Designing a minibinder against ribosome-binding factor A

The target is bacterial ribosome-binding factor A.

Target sequence: MKKRADRVSQLLRQIISEAITFRWKHPHAQQITVQQVKVTDNIRSAKVYVGIMGEEVTKAEALEGLQDAVGFFKNEISQQTKLQFMPELKFIYDDTLDHADRINNLLNSIKK

Starting binder sequence: SEEEERAYGNLQFIYNALEQLLESGELSEAQEQAVSELEFQYNIIKRRMAGAGPRIQELLRKVQRLIQELNRIIRERRERENQ

Predicted complex (target, then binder):
């Protein structure tokens, strides 16, 4: 049995991932994955953990862009779901993909 | 279409990442998590691109094959560890 916050977390991960992949216009959007969303029990706050592939400058630019685009992502969420309250979104870098040894070798091939 | 071009680029990235993971032969816990995250992104694209043209459909099949092989390797290792 899933808690309400867990259901909202899964839904938000889906909506935000799709928005990044298909609609958000940012130079580094292809290099971003949404790894996890953690929503508080009262559905007022959501931490969005993202992986970002590339050099450190790319990671910083992508994370800044995500946080600057919170309004865009809130609009995407409101169009696809009926939440009683729109949670505050905070994008947090997660280095899980950086520790996958073979993916690190791929990073040099996508710098173009 | 713009969506198809974005999908193609993302699928190429996913394919290359999965292929490199497969070449490692042995997967760490972090590498298994990476497979799970890449599969999640693949499924987002697959759902959206169901009616896309043959170029996209071919790449979707190539990625699916890699995911299936990596998931088989992960499953077989877990079964050995439980014996």
């Amino acid at each position: 049995m899933k808690k309400r916050a867990d259901r909202v977390s899964q839904l938000l991960r889906q909506i935000i991932s799709e928005a990044i992949t298909f609609r958000w216009k940012h130079p580094h959007a292809q290099q971003i994955t949404v790894q996890q969303v953690k929503v508080t029990d009262n559905i007022r706050s959501a931490k969005v953990y993202v992986g970002i592939m590339g050099e450190e400058v790319t990671k910083a630019e992508a994370l800044e862009g995500l946080q600057d685009a919170v309004g865009f992502f809130k609009n995407e969420i409101s169009q696809q779901t009926k939440l009683q309250f729109m949670p505050e979104l905070k994008f947090i870098y997660d280095d899980t993909l950086d520790h996958a040894d073979r993916i690190n070798n791929l990073l040099n091939s996508i710098k173009k | 279409s713009e969506e198809e071009e974005r999908a193609y680029g993302n699928l190429q990235f996913i394919y290359n990442a999965l292929e490199q993971l497969l070449e490692s032969g042995e997967l760490s816990e972090a590498q298994e998590q990476a497979v799970s995250e890449l599969e999640f992104q693949y499924n987002i694209i697959k759902r959206r691109m169901a009616g896309a043209g043959p170029r996209i459909q071919e790449l979707l099949r190539k990625v699916q094959r890699l995911i299936q092989e990596l998931n088989r390797i992960i499953r077989e290792r877990r079964e050995r560890e439980n014996q």

All structures and binding outcomes here are computed predictions, and none comes from an experiment.

The first design makes I44E in the binder's helix 2. Its predicted grip is looser than that of the starting sequence, which remains the parent, the best design so far. Neither can be placed reliably on the target, so contacts cannot explain the difference.

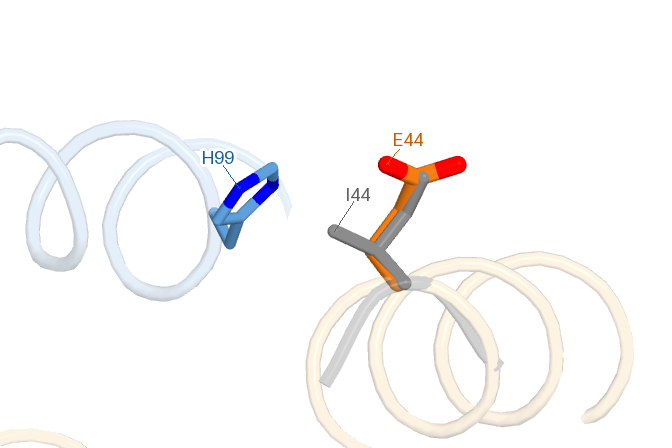
I44E near target His99, with the parent overlaid on the new pose (old side chain gray, new one orange, target residues blue). These views use one predicted model apiece and draw its polar contacts as dashes; the text follows the consensus of the predictions, so the two can differ.

L21D, in helix 1, is predicted to bind about as well as the parent and is not kept. The binder's placement stays uncertain.

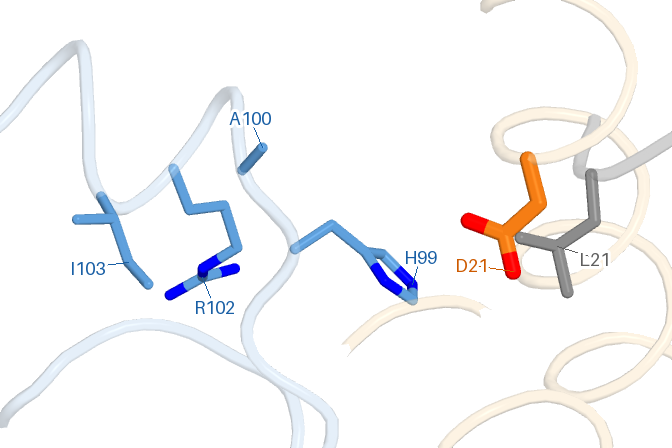
L21D with target His99, Ala100, Arg102 and Ile103.

For R6L/L21F/A34V/I44Y, the computed result is a loss in binding. Again, no dependable interface emerges to explain it.

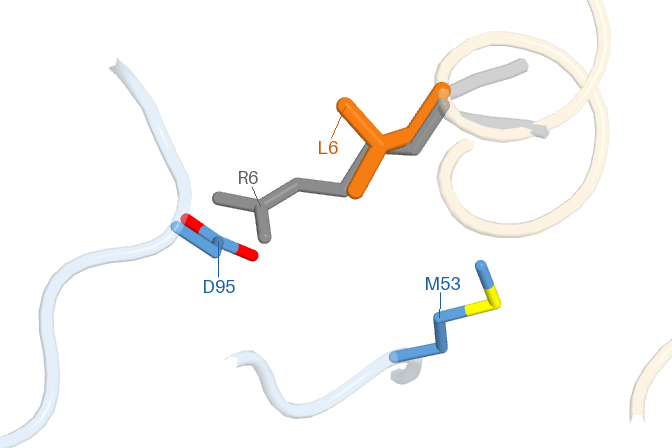
R6L near target Met53 and Asp95, with the parent overlaid on the new pose.

Q41L, in helix 2, is predicted to diminish affinity. The binder has no clear docking site with either glutamine or leucine here.

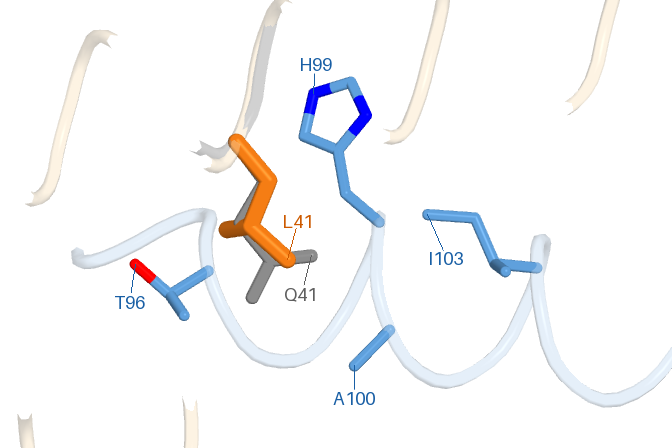
Q41L near target Thr96, His99, Ala100 and Ile103, with the parent overlaid on the new pose.

With Q41K, the modelled grip is far tighter, and this design becomes the parent. The binder now takes a well-defined position, with its Lys41 hydrogen bonding to the backbone of target Ile32. Lysine's long chain and charged tip probably reach an oxygen that the shorter glutamine serves poorly and leucine cannot bond with at all.

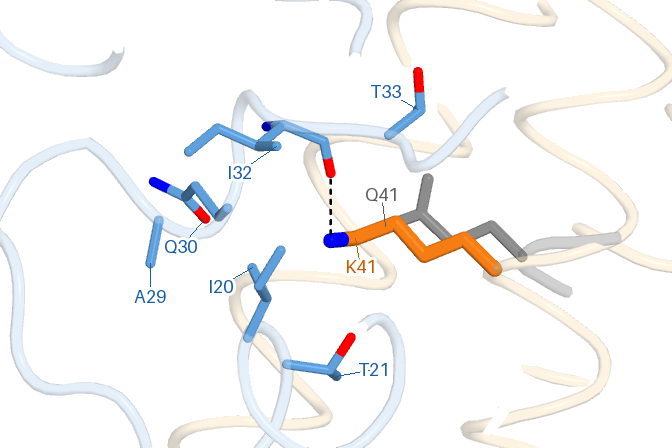
Q41K with target Thr21, Gln30, Ile32 and Thr33.

F13Y/G25Q/E37R/L38V is predicted to be a far weaker binder than the parent. In the parent, binder Phe13 lies against target Gln30, Gln31 and Met53, binder Glu37 hydrogen bonds to target Thr33 and Gln35, and binder Leu38 also meets target Met53. The binder's loop residue Gly25 has no lasting contact. The variant loses its defined position, and no single mutation can be blamed.

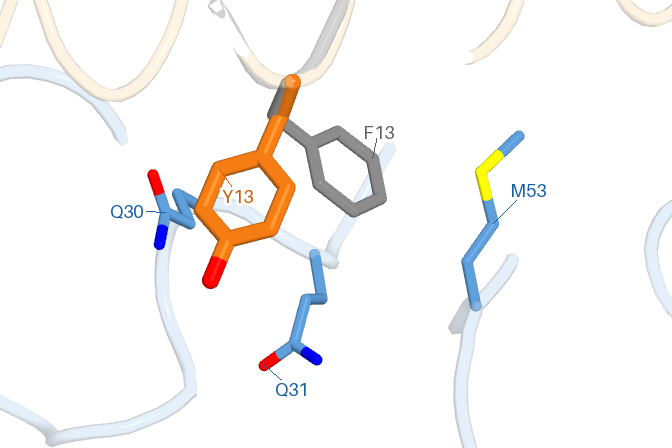
F13Y overlaid on the parent's pose, with target Gln30, Gln31 and Met53.

The binding prediction for Q31V/F40Y/R47F/M49L is a large loss. Along the parent's helix 2, Gln31 grazes target Ala100 and Ile103, Phe40 rests on target Arg13 and Ser17, Arg47 hydrogen bonds to target Gln14, and Met49 meets target Phe22. Changing them together leaves no reliable docking.

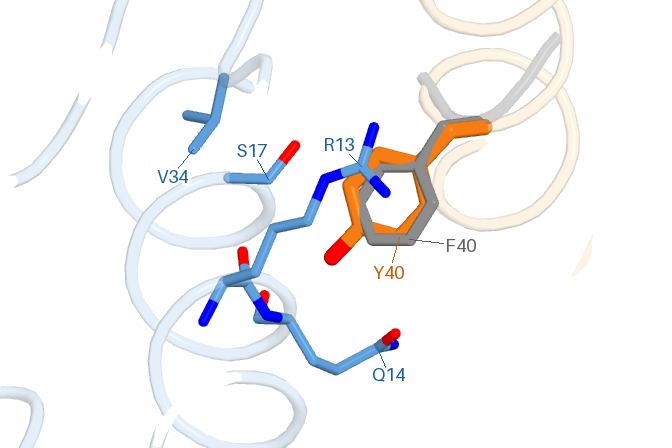
F40Y overlaid on the parent's pose, with target Arg13, Gln14, Ser17 and Val34.

E2S/E23K/L38Y/F40N is expected to lower affinity. Binder position 2 loses a faint touch on target Lys25, position 23 stays out of steady contact, and position 38 trades target Met53 for Thr33. Binder Asn40 only brushes target Arg13, where phenylalanine covered both Arg13 and Ser17. Other contacts come and go, including a new salt bridge from binder Glu3 to target Arg23. Losing the ring at position 40 is a plausible cause, though it is not isolated.

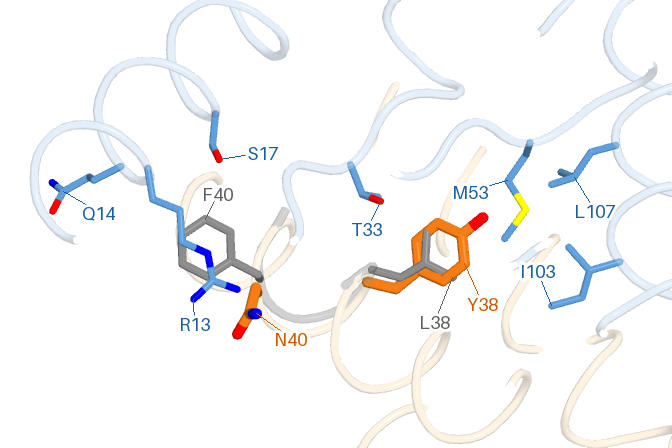
L38Y and F40N with target Arg13, Ser17, Thr33 and Met53.

Q33F, in helix 2, tightens the predicted grip and is carried forward. Binder Gln33 lies against target Thr96, whereas the new phenylalanine settles on target Gln35, and binder Lys41 gains a hydrogen bond to target Thr21. The flat ring may offer that glutamine a broad surface while helping to seat the helix.

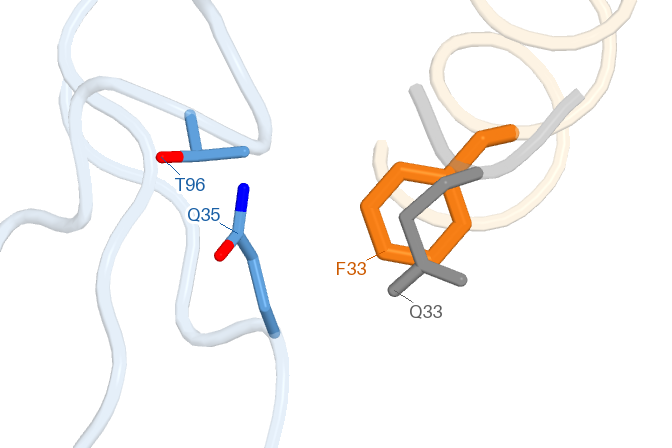
Q33F with target Gln35 and Thr96.

The R6N design, changed in helix 1, is about equal to the parent in computed binding and is set aside. Binder Arg6 hydrogen bonds to the backbone of target Ile20, Thr21 and Trp24. The shorter asparagine bonds to the backbone of target Phe22 instead, while still leaning on that residue. A salt bridge forms between binder Glu3 and target Arg23 as one between binder Arg48 and target Glu18 breaks, so the exchanges may cancel.

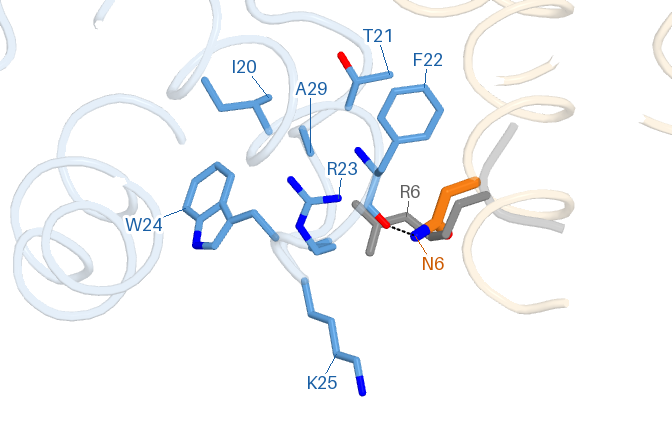
R6N with target Ile20, Thr21, Phe22 and Trp24.

For G9Q/L38W/F40E/K41S, the prediction is a large loss in binding. The parent's Gly9 only skims target Gln30, but its Leu38 meets target Met53, its Phe40 meets target Arg13, and its Lys41 bonds to target Thr21 and Ile32. The variant cannot be placed with confidence. Serine is probably too short to stand in for lysine, though the other mutations may contribute.

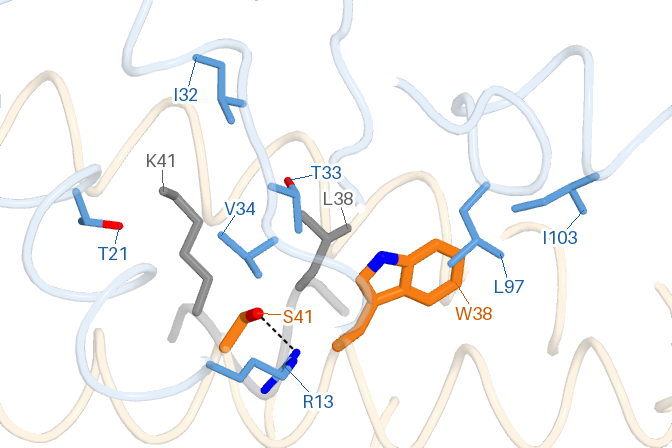
K41S and L38W with target Thr21, Ile32, Thr33 and Ile103.

E3A, in helix 1, is predicted to leave affinity about intact, and the parent stays. Binder Glu3 rests against target Phe22, which alanine hardly reaches, so this contact appears to matter little.

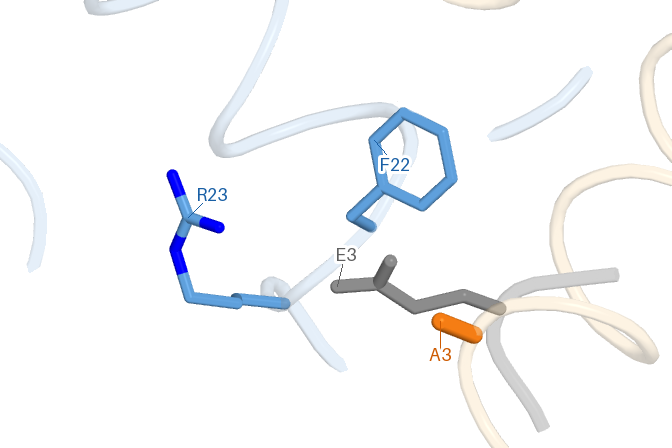
E3A with target Phe22 and Arg23.

With L38Y alone, the modelled grip is hardly tighter or looser, and the mutation is not kept. The larger side chain moves from target Met53 to Thr33. Among other adjustments, binder Glu37 exchanges its hydrogen bonds to target Thr33 and Gln35 for a salt bridge with target Arg13. This tolerance suggests that the loss with E2S/E23K/L38Y/F40N involves its other mutations, although the parents differ.

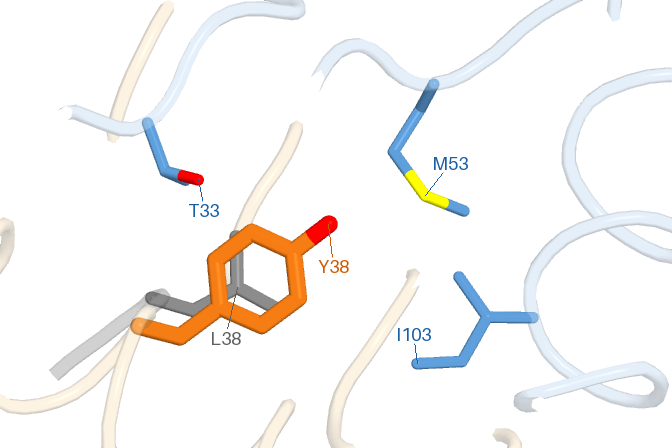
L38Y with target Thr33, Met53 and Ile103.

E37K, in helix 2, gives a far weaker predicted binder. The parent's Glu37 hydrogen bonds to target Thr33 and Gln35, while the lysine variant has no settled placement. A positive charge may be repelled by nearby target Arg13, which would also fit the earlier design containing E37R.

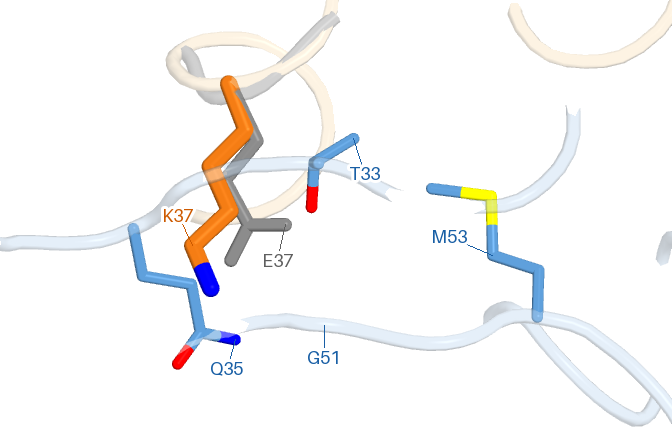
E37K overlaid on the parent's pose, with target Thr33, Gln35, Gly51 and Met53.

The computed outcome for I44H is a large loss in binding. Like isoleucine, histidine sits against target Gln14, Ser17 and Glu18, and it even adds a hydrogen bond to that serine. However, binder Ala7 and Met49 both lose touch with target Phe22. The polar ring may fit less well and disturb neighbouring packing, although the contacts only partly explain so large a drop.

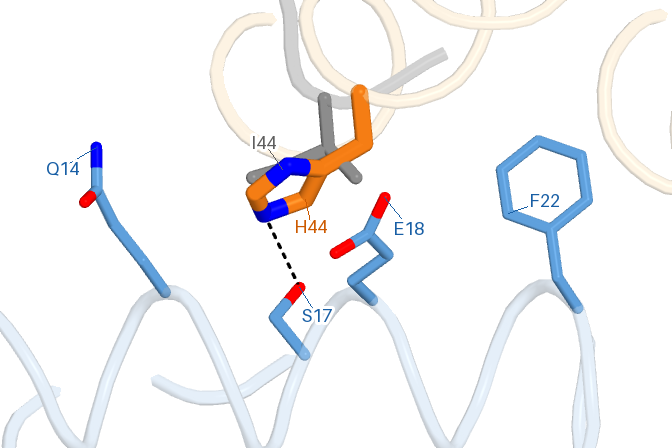
I44H with target Gln14, Ser17, Glu18 and Phe22.

F13R/L21I/F33H/I44V is expected to diminish affinity greatly. Binder position 13 loses target Met53, position 33 loses target Gln35, and position 44 loses target Gln14, while position 21 has no steady contact either way. The whole binder shifts, giving up further packing against target Phe22, Thr33 and Met53. Reduced hydrophobic coverage is a likely cause, but the mutations cannot be separated.

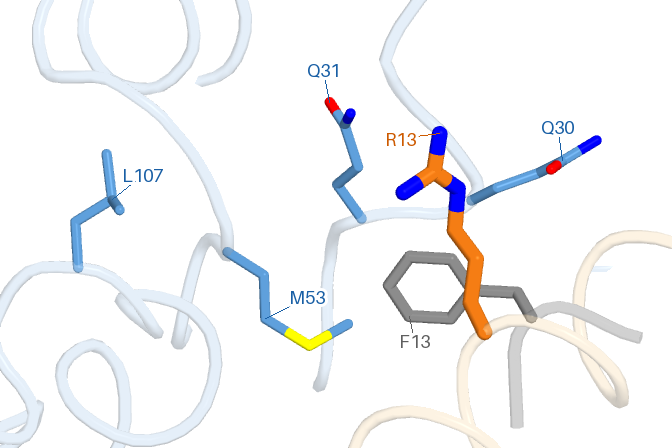
F13R with target Gln30, Gln31, Met53 and Leu107.

G9S/N10G/S36E/E37L has a tighter predicted grip and becomes the parent. Binder Leu37 replaces glutamate's hydrogen bonds with packing against target Gln35 and Met53. Binder Gly10 gives up asparagine's bond to the backbone of target Thr21 and, like position 9, only grazes target Gln30. Position 36 still has no lasting contact. Elsewhere, binder Ala30 meets target Ala100, binder Met49 leaves target Phe22, and binder Lys41 switches from the backbone of target Ile32 to Gln30. Pairing leucine with a nonpolar methionine may help, but the gain belongs to the set.

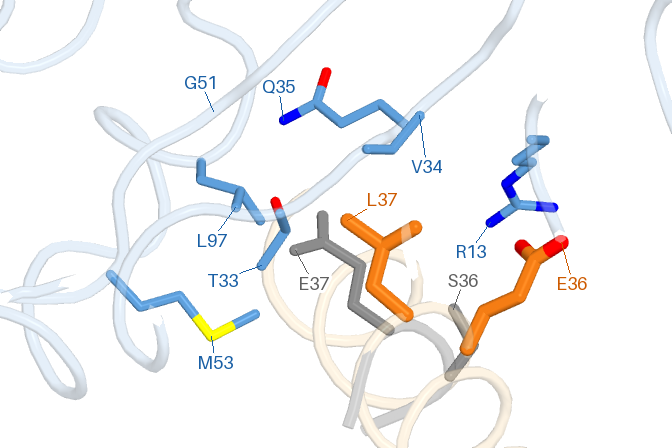
E37L and S36E with target Arg13, Thr33, Gln35 and Met53.

The best design overall carries G9S/N10G/Q33F/S36E/E37L/Q41K. It has a confidently modelled interface and is predicted to bind far better than the start.

Final binder sequence: SEEEERAYSGLQFIYNALEQLLESGELSEAQEFAVELLEFKYNIIKRRMAGAGPRIQELLRKVQRLIQELNRIIRERRERENQ

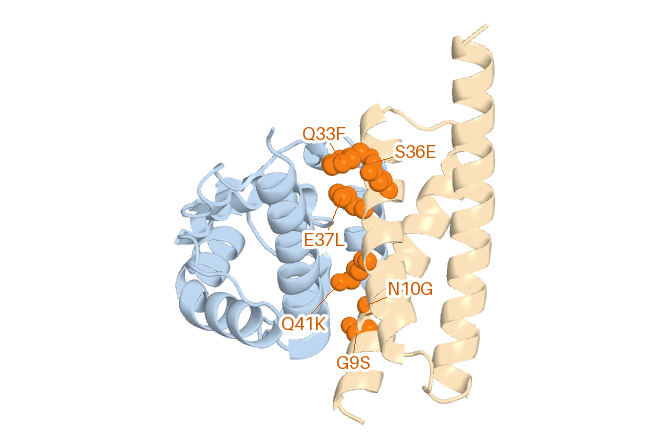
The final complex, with the target pale blue, the binder pale orange and side chains that differ from the start as orange spheres.

Against this target, the predictions most clearly favor lysine at binder position 41, donating hydrogen bonds around target Thr21 and Gln30. They favor hydrophobic neighbours along helix 2: Phe33 on target Gln35, Leu37 and Leu38 on target Met53, Phe40 on target Arg13 and Ser17, and Ile44 on target Ser17 and Glu18. Binder Ile45 lies against target Thr21 and Phe22, and binder Arg48 forms a salt bridge with target Glu18, though neither is varied. From helix 1, Phe13 covers target Gln30, Gln31 and Met53, and Arg6 bonds to the target backbone.

The predictions tolerate alanine at binder position 3, asparagine at 6 and tyrosine at 38. They disfavor a positive charge at 37, leucine at 41, glutamate or histidine at 44, and, in most designs, replacing several packing residues at once.